# Substitutions in an antibody Fv modelled against a Nitrosospira HAF repeat protein

A methionine in one of the target's loops marks this binding site: in the starting model, a heavy-chain tyrosine and a light-chain tyrosine converge on it. The target is a probable extracellular repeat protein of the HAF family from an unclassified Nitrosospira, and the binder is an antibody Fv. All structures and binding effects described here are computed rather than measured.

Target sequence: MNIHRCYPLRNLILGAVLTVGFASSALAQELRAVLVDLNSKEVTNLGTLGGDLSYASGINDLGQVVGTSSTDKGQRHAFITGPNGAGMTDLGTLGGDFSYPNGINDAGQVVGQNGNGYAFITGPDGMGMLDLN

Starting Fv: VH: EVQLQQSGAELVRPGALVKLSCKASGFSITDDYMHWVKQRPEQGLELIGWIYAGFGMIIYDPKFQDKASITADTSSNTAYLQLSSLTSEDTAVYYCARLSSPKNTYWGQGTTLTVSS VL: DIKMTQSPSSMSASLGESVTITCKASRDVSDRLSWYQQKPWKSPKTLIYYASKLEDGVPSRFSGSGSGQDYSLTISSLESDDTATYYCLQAYNNLYTFGSGTKLELK

Numbering runs sequentially along each chain and follows no antibody scheme. Initially, heavy-chain Y33, Y52, F55 and M57 lie along the target stretch from I121 to L130, which includes that methionine, M127. Light-chain N94 and Y96 meet the same stretch, while light-chain S30, R32 and Y50 face target residues between G82 and T89. Each mutant is built from and compared with the baseline, the best design up to that point.

## Mutant 1: light-chain Y92H

Light-chain Y92H, in CDR-L3, is predicted to be helpful. The tyrosine only grazes target L49, M88, T89 and D90, and the smaller histidine is similarly loose against target T89 and M127. Elsewhere, light-chain Y50 gains a hydrogen bond to target D125, so the benefit may come indirectly from a shift in how the light chain sits. The substitution is carried forward.

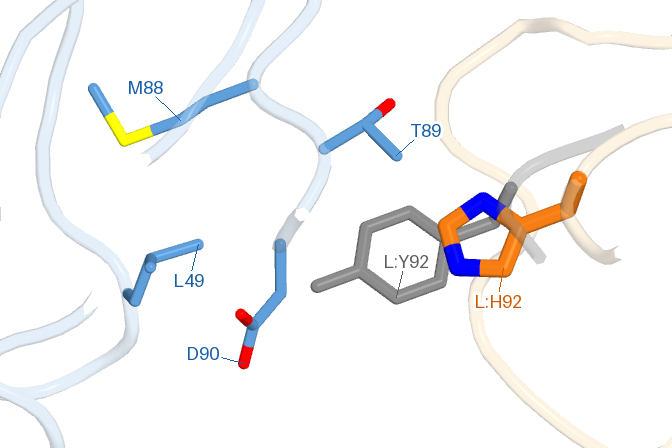
Light-chain Y92H, with the old side chain in gray, the new one in orange and target L49, M88, T89 and D90 in blue. The close-ups each come from a single predicted structure, whose polar contacts are dashed; the text counts only contacts that most of the models share.

## Mutant 2: heavy-chain Y33F

With heavy-chain Y33F, in CDR-H1, predicted binding is greatly reduced. The tyrosine rests against target G123, P124 and M127 and hydrogen-bonds to the backbone of P124 and M127. Phenylalanine keeps the ring but lacks the hydroxyl, and the mutant cannot be placed reliably on the target. This suggests that the hydroxyl helps fix the heavy chain on this loop.

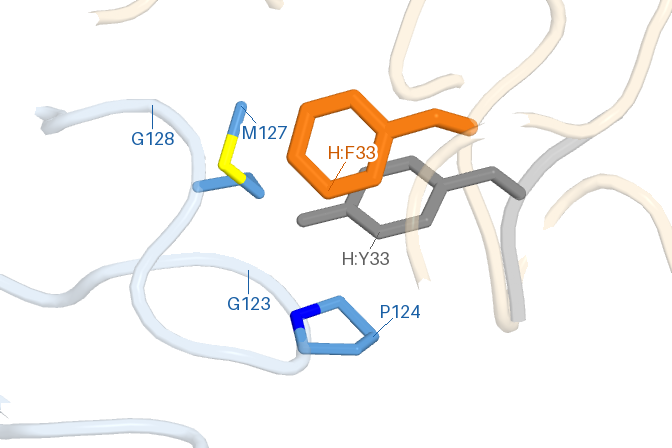
Heavy-chain Y33F with target G123, P124, M127 and G128.

## Mutant 3: heavy-chain Y33E

Heavy-chain Y33E is predicted to be very harmful. No dependable binding geometry emerges, so the new contacts are unknown. Glutamate is polar, but it has no ring to lay against target P124 and M127 and, when charged, cannot donate a hydrogen bond. Taken with the phenylalanine result, this suggests a need for ring and hydroxyl together.

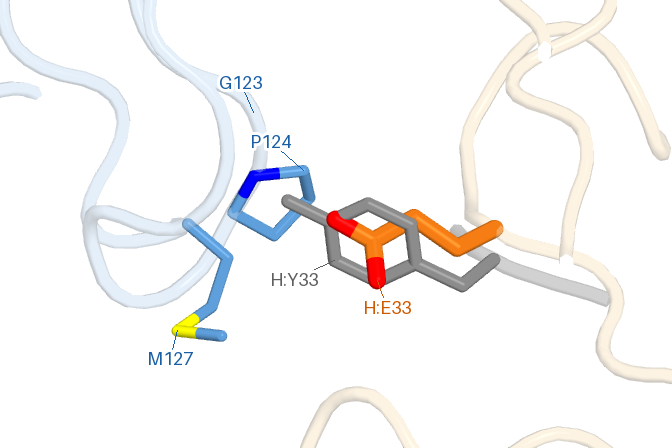
Heavy-chain Y33E, laid onto the baseline pose, with target G123, P124 and M127.

## Mutant 4: light-chain S30I

Light-chain S30I, in CDR-L1, sharply reduces predicted binding. In the baseline, the serine hydrogen-bonds to the backbone of target M88, a strand residue. An isoleucine side chain cannot make that bond, and its branched bulk may crowd the strand, although the mutant complex is too uncertain to separate these explanations.

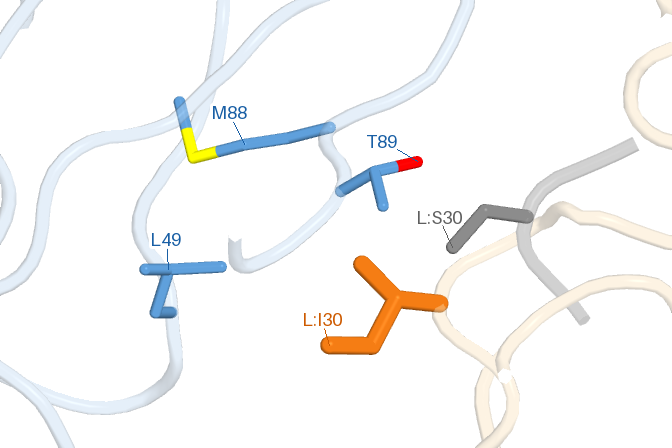
Light-chain S30I beside target L49, M88 and T89.

## Mutant 5: light-chain R32K

Predicted binding is much reduced by light-chain R32K, in CDR-L1. The baseline arginine forms a salt bridge with target D125 and a hydrogen bond to its backbone, whereas the lysine mutant has no well-defined placement. Positive charge alone therefore seems insufficient. Arginine's longer reach and flat guanidinium group probably let it engage side chain and backbone at once.

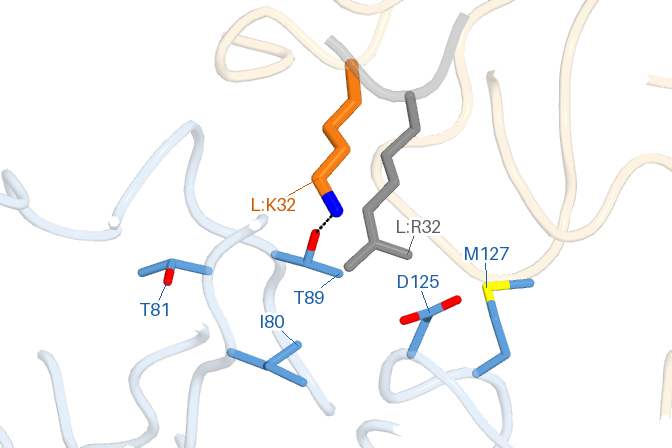
Light-chain R32K with target I80, T81, T89, D125 and M127.

## Mutant 6: heavy-chain M57N

Heavy-chain M57N, in CDR-H2, is predicted to be strongly harmful. Methionine lies against target G128 and L130, and with asparagine the orientation of the Fv becomes uncertain. A short polar amide is plausibly a poor replacement for a flexible nonpolar side chain next to leucine.

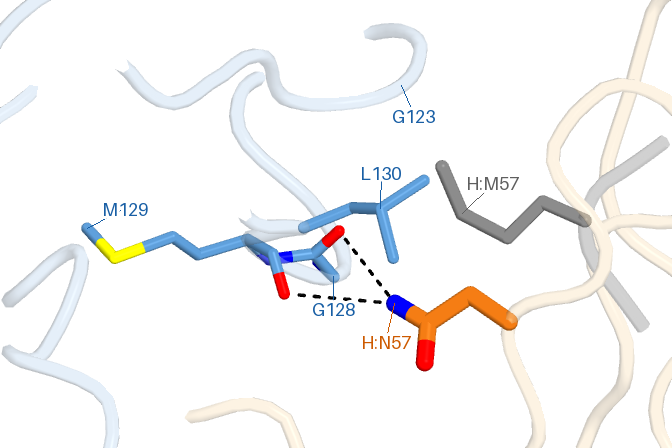
Heavy-chain M57N near target G123, G128, M129 and L130.

## Mutant 7: light-chain R32F

For light-chain R32F, predicted binding is greatly reduced. Phenylalanine can reproduce neither the salt bridge nor the backbone hydrogen bond with target D125, and no trustworthy arrangement of the complex is found. Since neither an aromatic ring nor lysine's charge replaces arginine, its particular bonding geometry likely matters.

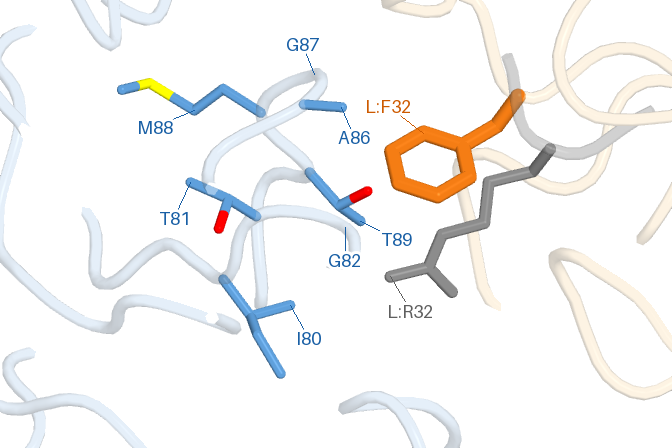
Light-chain R32F with target residues including I80, G82, A86 and T89.

## Mutant 8: heavy-chain P102H

Heavy-chain P102H, in CDR-H3, is predicted to be harmful. Proline touches target L62 and D125, while histidine keeps only D125. A new contact between light-chain S30 and target G87 does not make up the difference. The cost may reflect lost nonpolar packing against the leucine, or loss of proline's restraint on the loop.

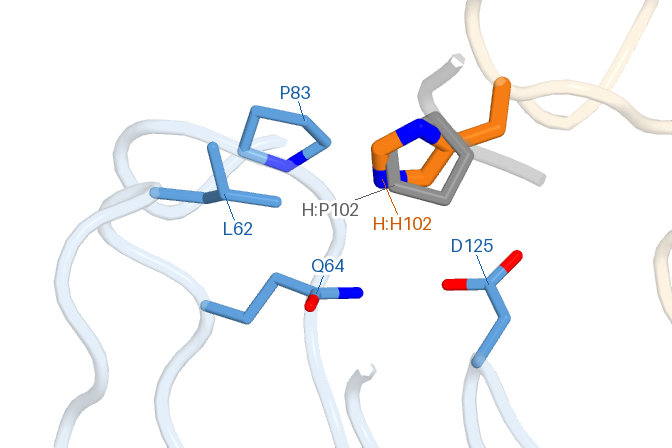
Heavy-chain P102H with target L62, Q64, P83 and D125.

## Mutant 9: light-chain D31M

With light-chain D31M, in CDR-L1, predicted binding is greatly improved. Aspartate has no consistent partner on the target, whereas methionine settles against target A86 and G87. These small residues leave a shallow, uncharged surface that probably suits a long, pliable side chain better than a carboxylate. The gain comes despite loss of the hydrogen bond from light-chain N94 to the backbone of target G128. The baseline now carries light-chain Y92H and D31M.

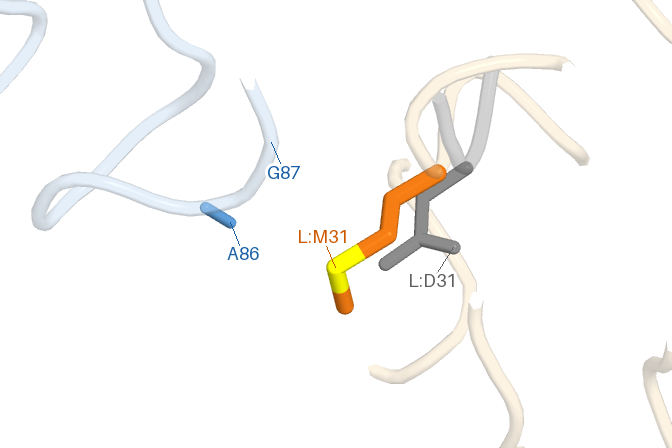
Light-chain D31M beside target A86 and G87.

## Mutant 10: light-chain Y50N

Light-chain Y50N, in CDR-L2, is predicted to be very harmful. The tyrosine bridges separate target segments, packing against G82, P83 and D125 and hydrogen-bonding to D125. Asparagine is probably too short to span them, though the mutant gives no reliable structure in which to check this.

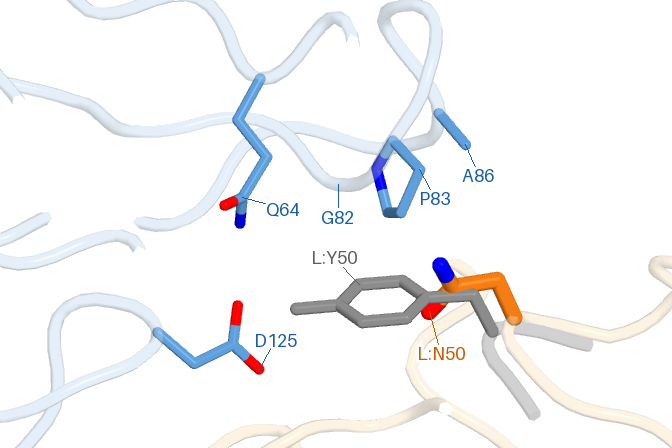
Light-chain Y50N, laid onto the baseline pose, with target Q64, G82, P83, A86 and D125.

## Mutant 11: light-chain Y50Q

Light-chain Y50Q also sharply reduces predicted binding. Glutamine offers a longer polar side chain than asparagine, yet the docking remains unresolved. Neither amide has tyrosine's full reach or its broad face for target G82 and P83, so hydrogen-bonding capacity alone appears inadequate.

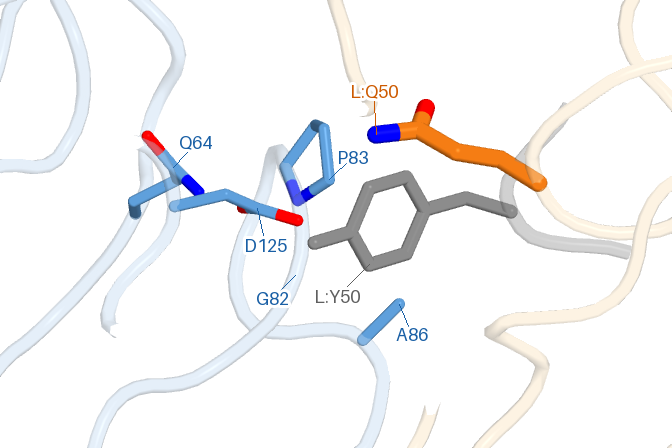
Light-chain Y50Q with target Q64, G82, P83, A86 and D125.

## Mutant 12: heavy-chain F55S

Predicted binding is reduced by heavy-chain F55S, in CDR-H2. Phenylalanine covers target I121, T122, G123 and L130, while serine merely brushes L130. Light-chain N94 regains its bond to the backbone of target G128, but light-chain Y50 loses its packing and hydrogen bond with target D125. Uncovering a hydrophobic patch is a likely cost, and the light-chain changes may add to it.

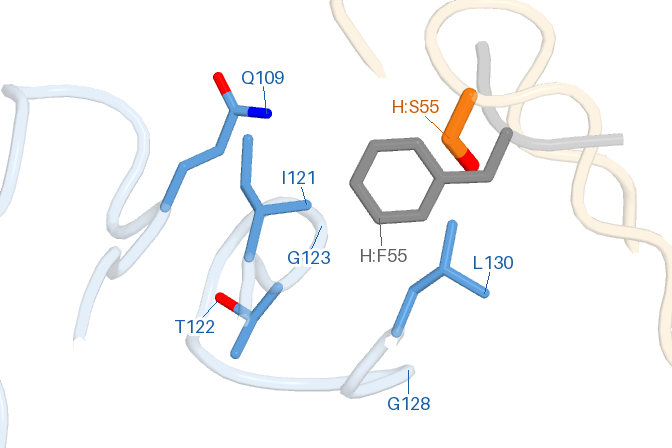
Heavy-chain F55S with target Q109, I121, T122, G123, G128 and L130.

## Mutant 13: heavy-chain M57N

Heavy-chain M57N, now in a baseline containing light-chain D31M, is again predicted to be harmful, though less severely. Methionine here contacts only target G128, and asparagine exchanges that packing for a hydrogen bond to the same residue's backbone. The bond may not repay the lost packing and the cost of removing water from the amide.

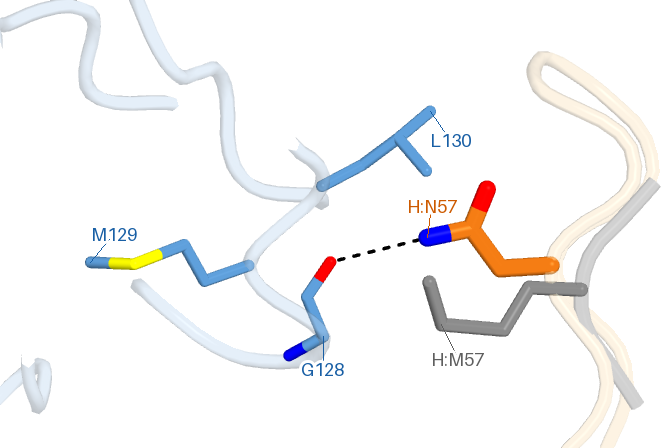
Heavy-chain M57N beside target G128, M129 and L130.

## Mutant 14: light-chain K53F

Light-chain K53F, in CDR-L2, improves predicted binding. Lysine only skims target P83 and N84, whereas phenylalanine sits against both and extends to target A86. Aromatic rings often pair well with proline, and this uncharged loop plausibly offers more to a ring than to a charged amine. The substitution is kept.

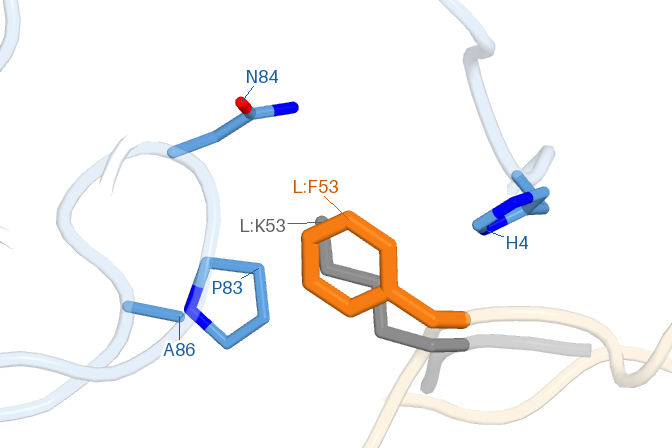
Light-chain K53F with target H4, P83, N84 and A86.

## The resulting Fv

The best design combines light-chain D31M, K53F and Y92H with the original heavy chain. Its predicted binding is greatly improved over the start, although confidence in the modelled interface is only moderate.

Final Fv: VH: EVQLQQSGAELVRPGALVKLSCKASGFSITDDYMHWVKQRPEQGLELIGWIYAGFGMIIYDPKFQDKASITADTSSNTAYLQLSSLTSEDTAVYYCARLSSPKNTYWGQGTTLTVSS VL: DIKMTQSPSSMSASLGESVTITCKASRDVSMRLSWYQQKPWKSPKTLIYYASFLEDGVPSRFSGSGSGQDYSLTISSLESDDTATYYCLQAHNNLYTFGSGTKLELK

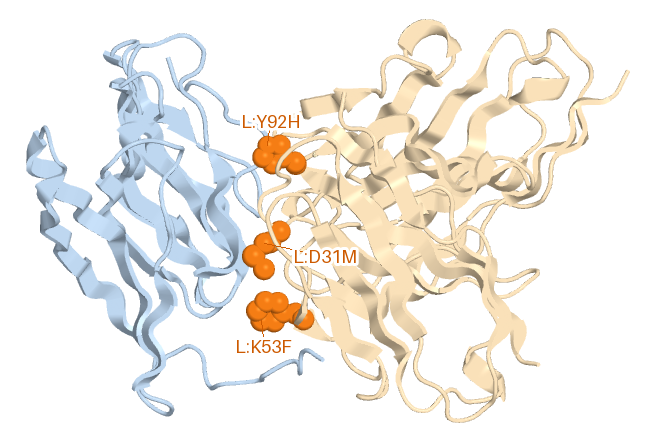
The whole final complex, with the target in pale blue, the binder in pale orange and side chains that differ from the start as orange spheres.

## What the predictions favor at this site

Around target P124, D125 and M127, the predictions favor side chains that combine shape with precise polar bonding. These are tyrosines at heavy-chain 33 and light-chain 50, and arginine at light-chain 32. Serine is preferred to isoleucine at light-chain 30, where it bonds to the backbone of target M88.

Around that core, they favor nonpolar packing. Heavy-chain F55 covers target I121 and L130, heavy-chain M57 meets target G128, and heavy-chain P102 meets target L62. The predicted gains all arise at loosely engaged positions: methionine at light-chain 31 and phenylalanine at light-chain 53 cover the target loop from P83 to G87, while histidine at light-chain 92 may act indirectly.

The predictions argue against replacing the packing residues with polar ones, even when a new hydrogen bond forms. They also disfavor seemingly conservative changes to the core, such as removing the hydroxyl of heavy-chain Y33 or exchanging light-chain R32 for lysine.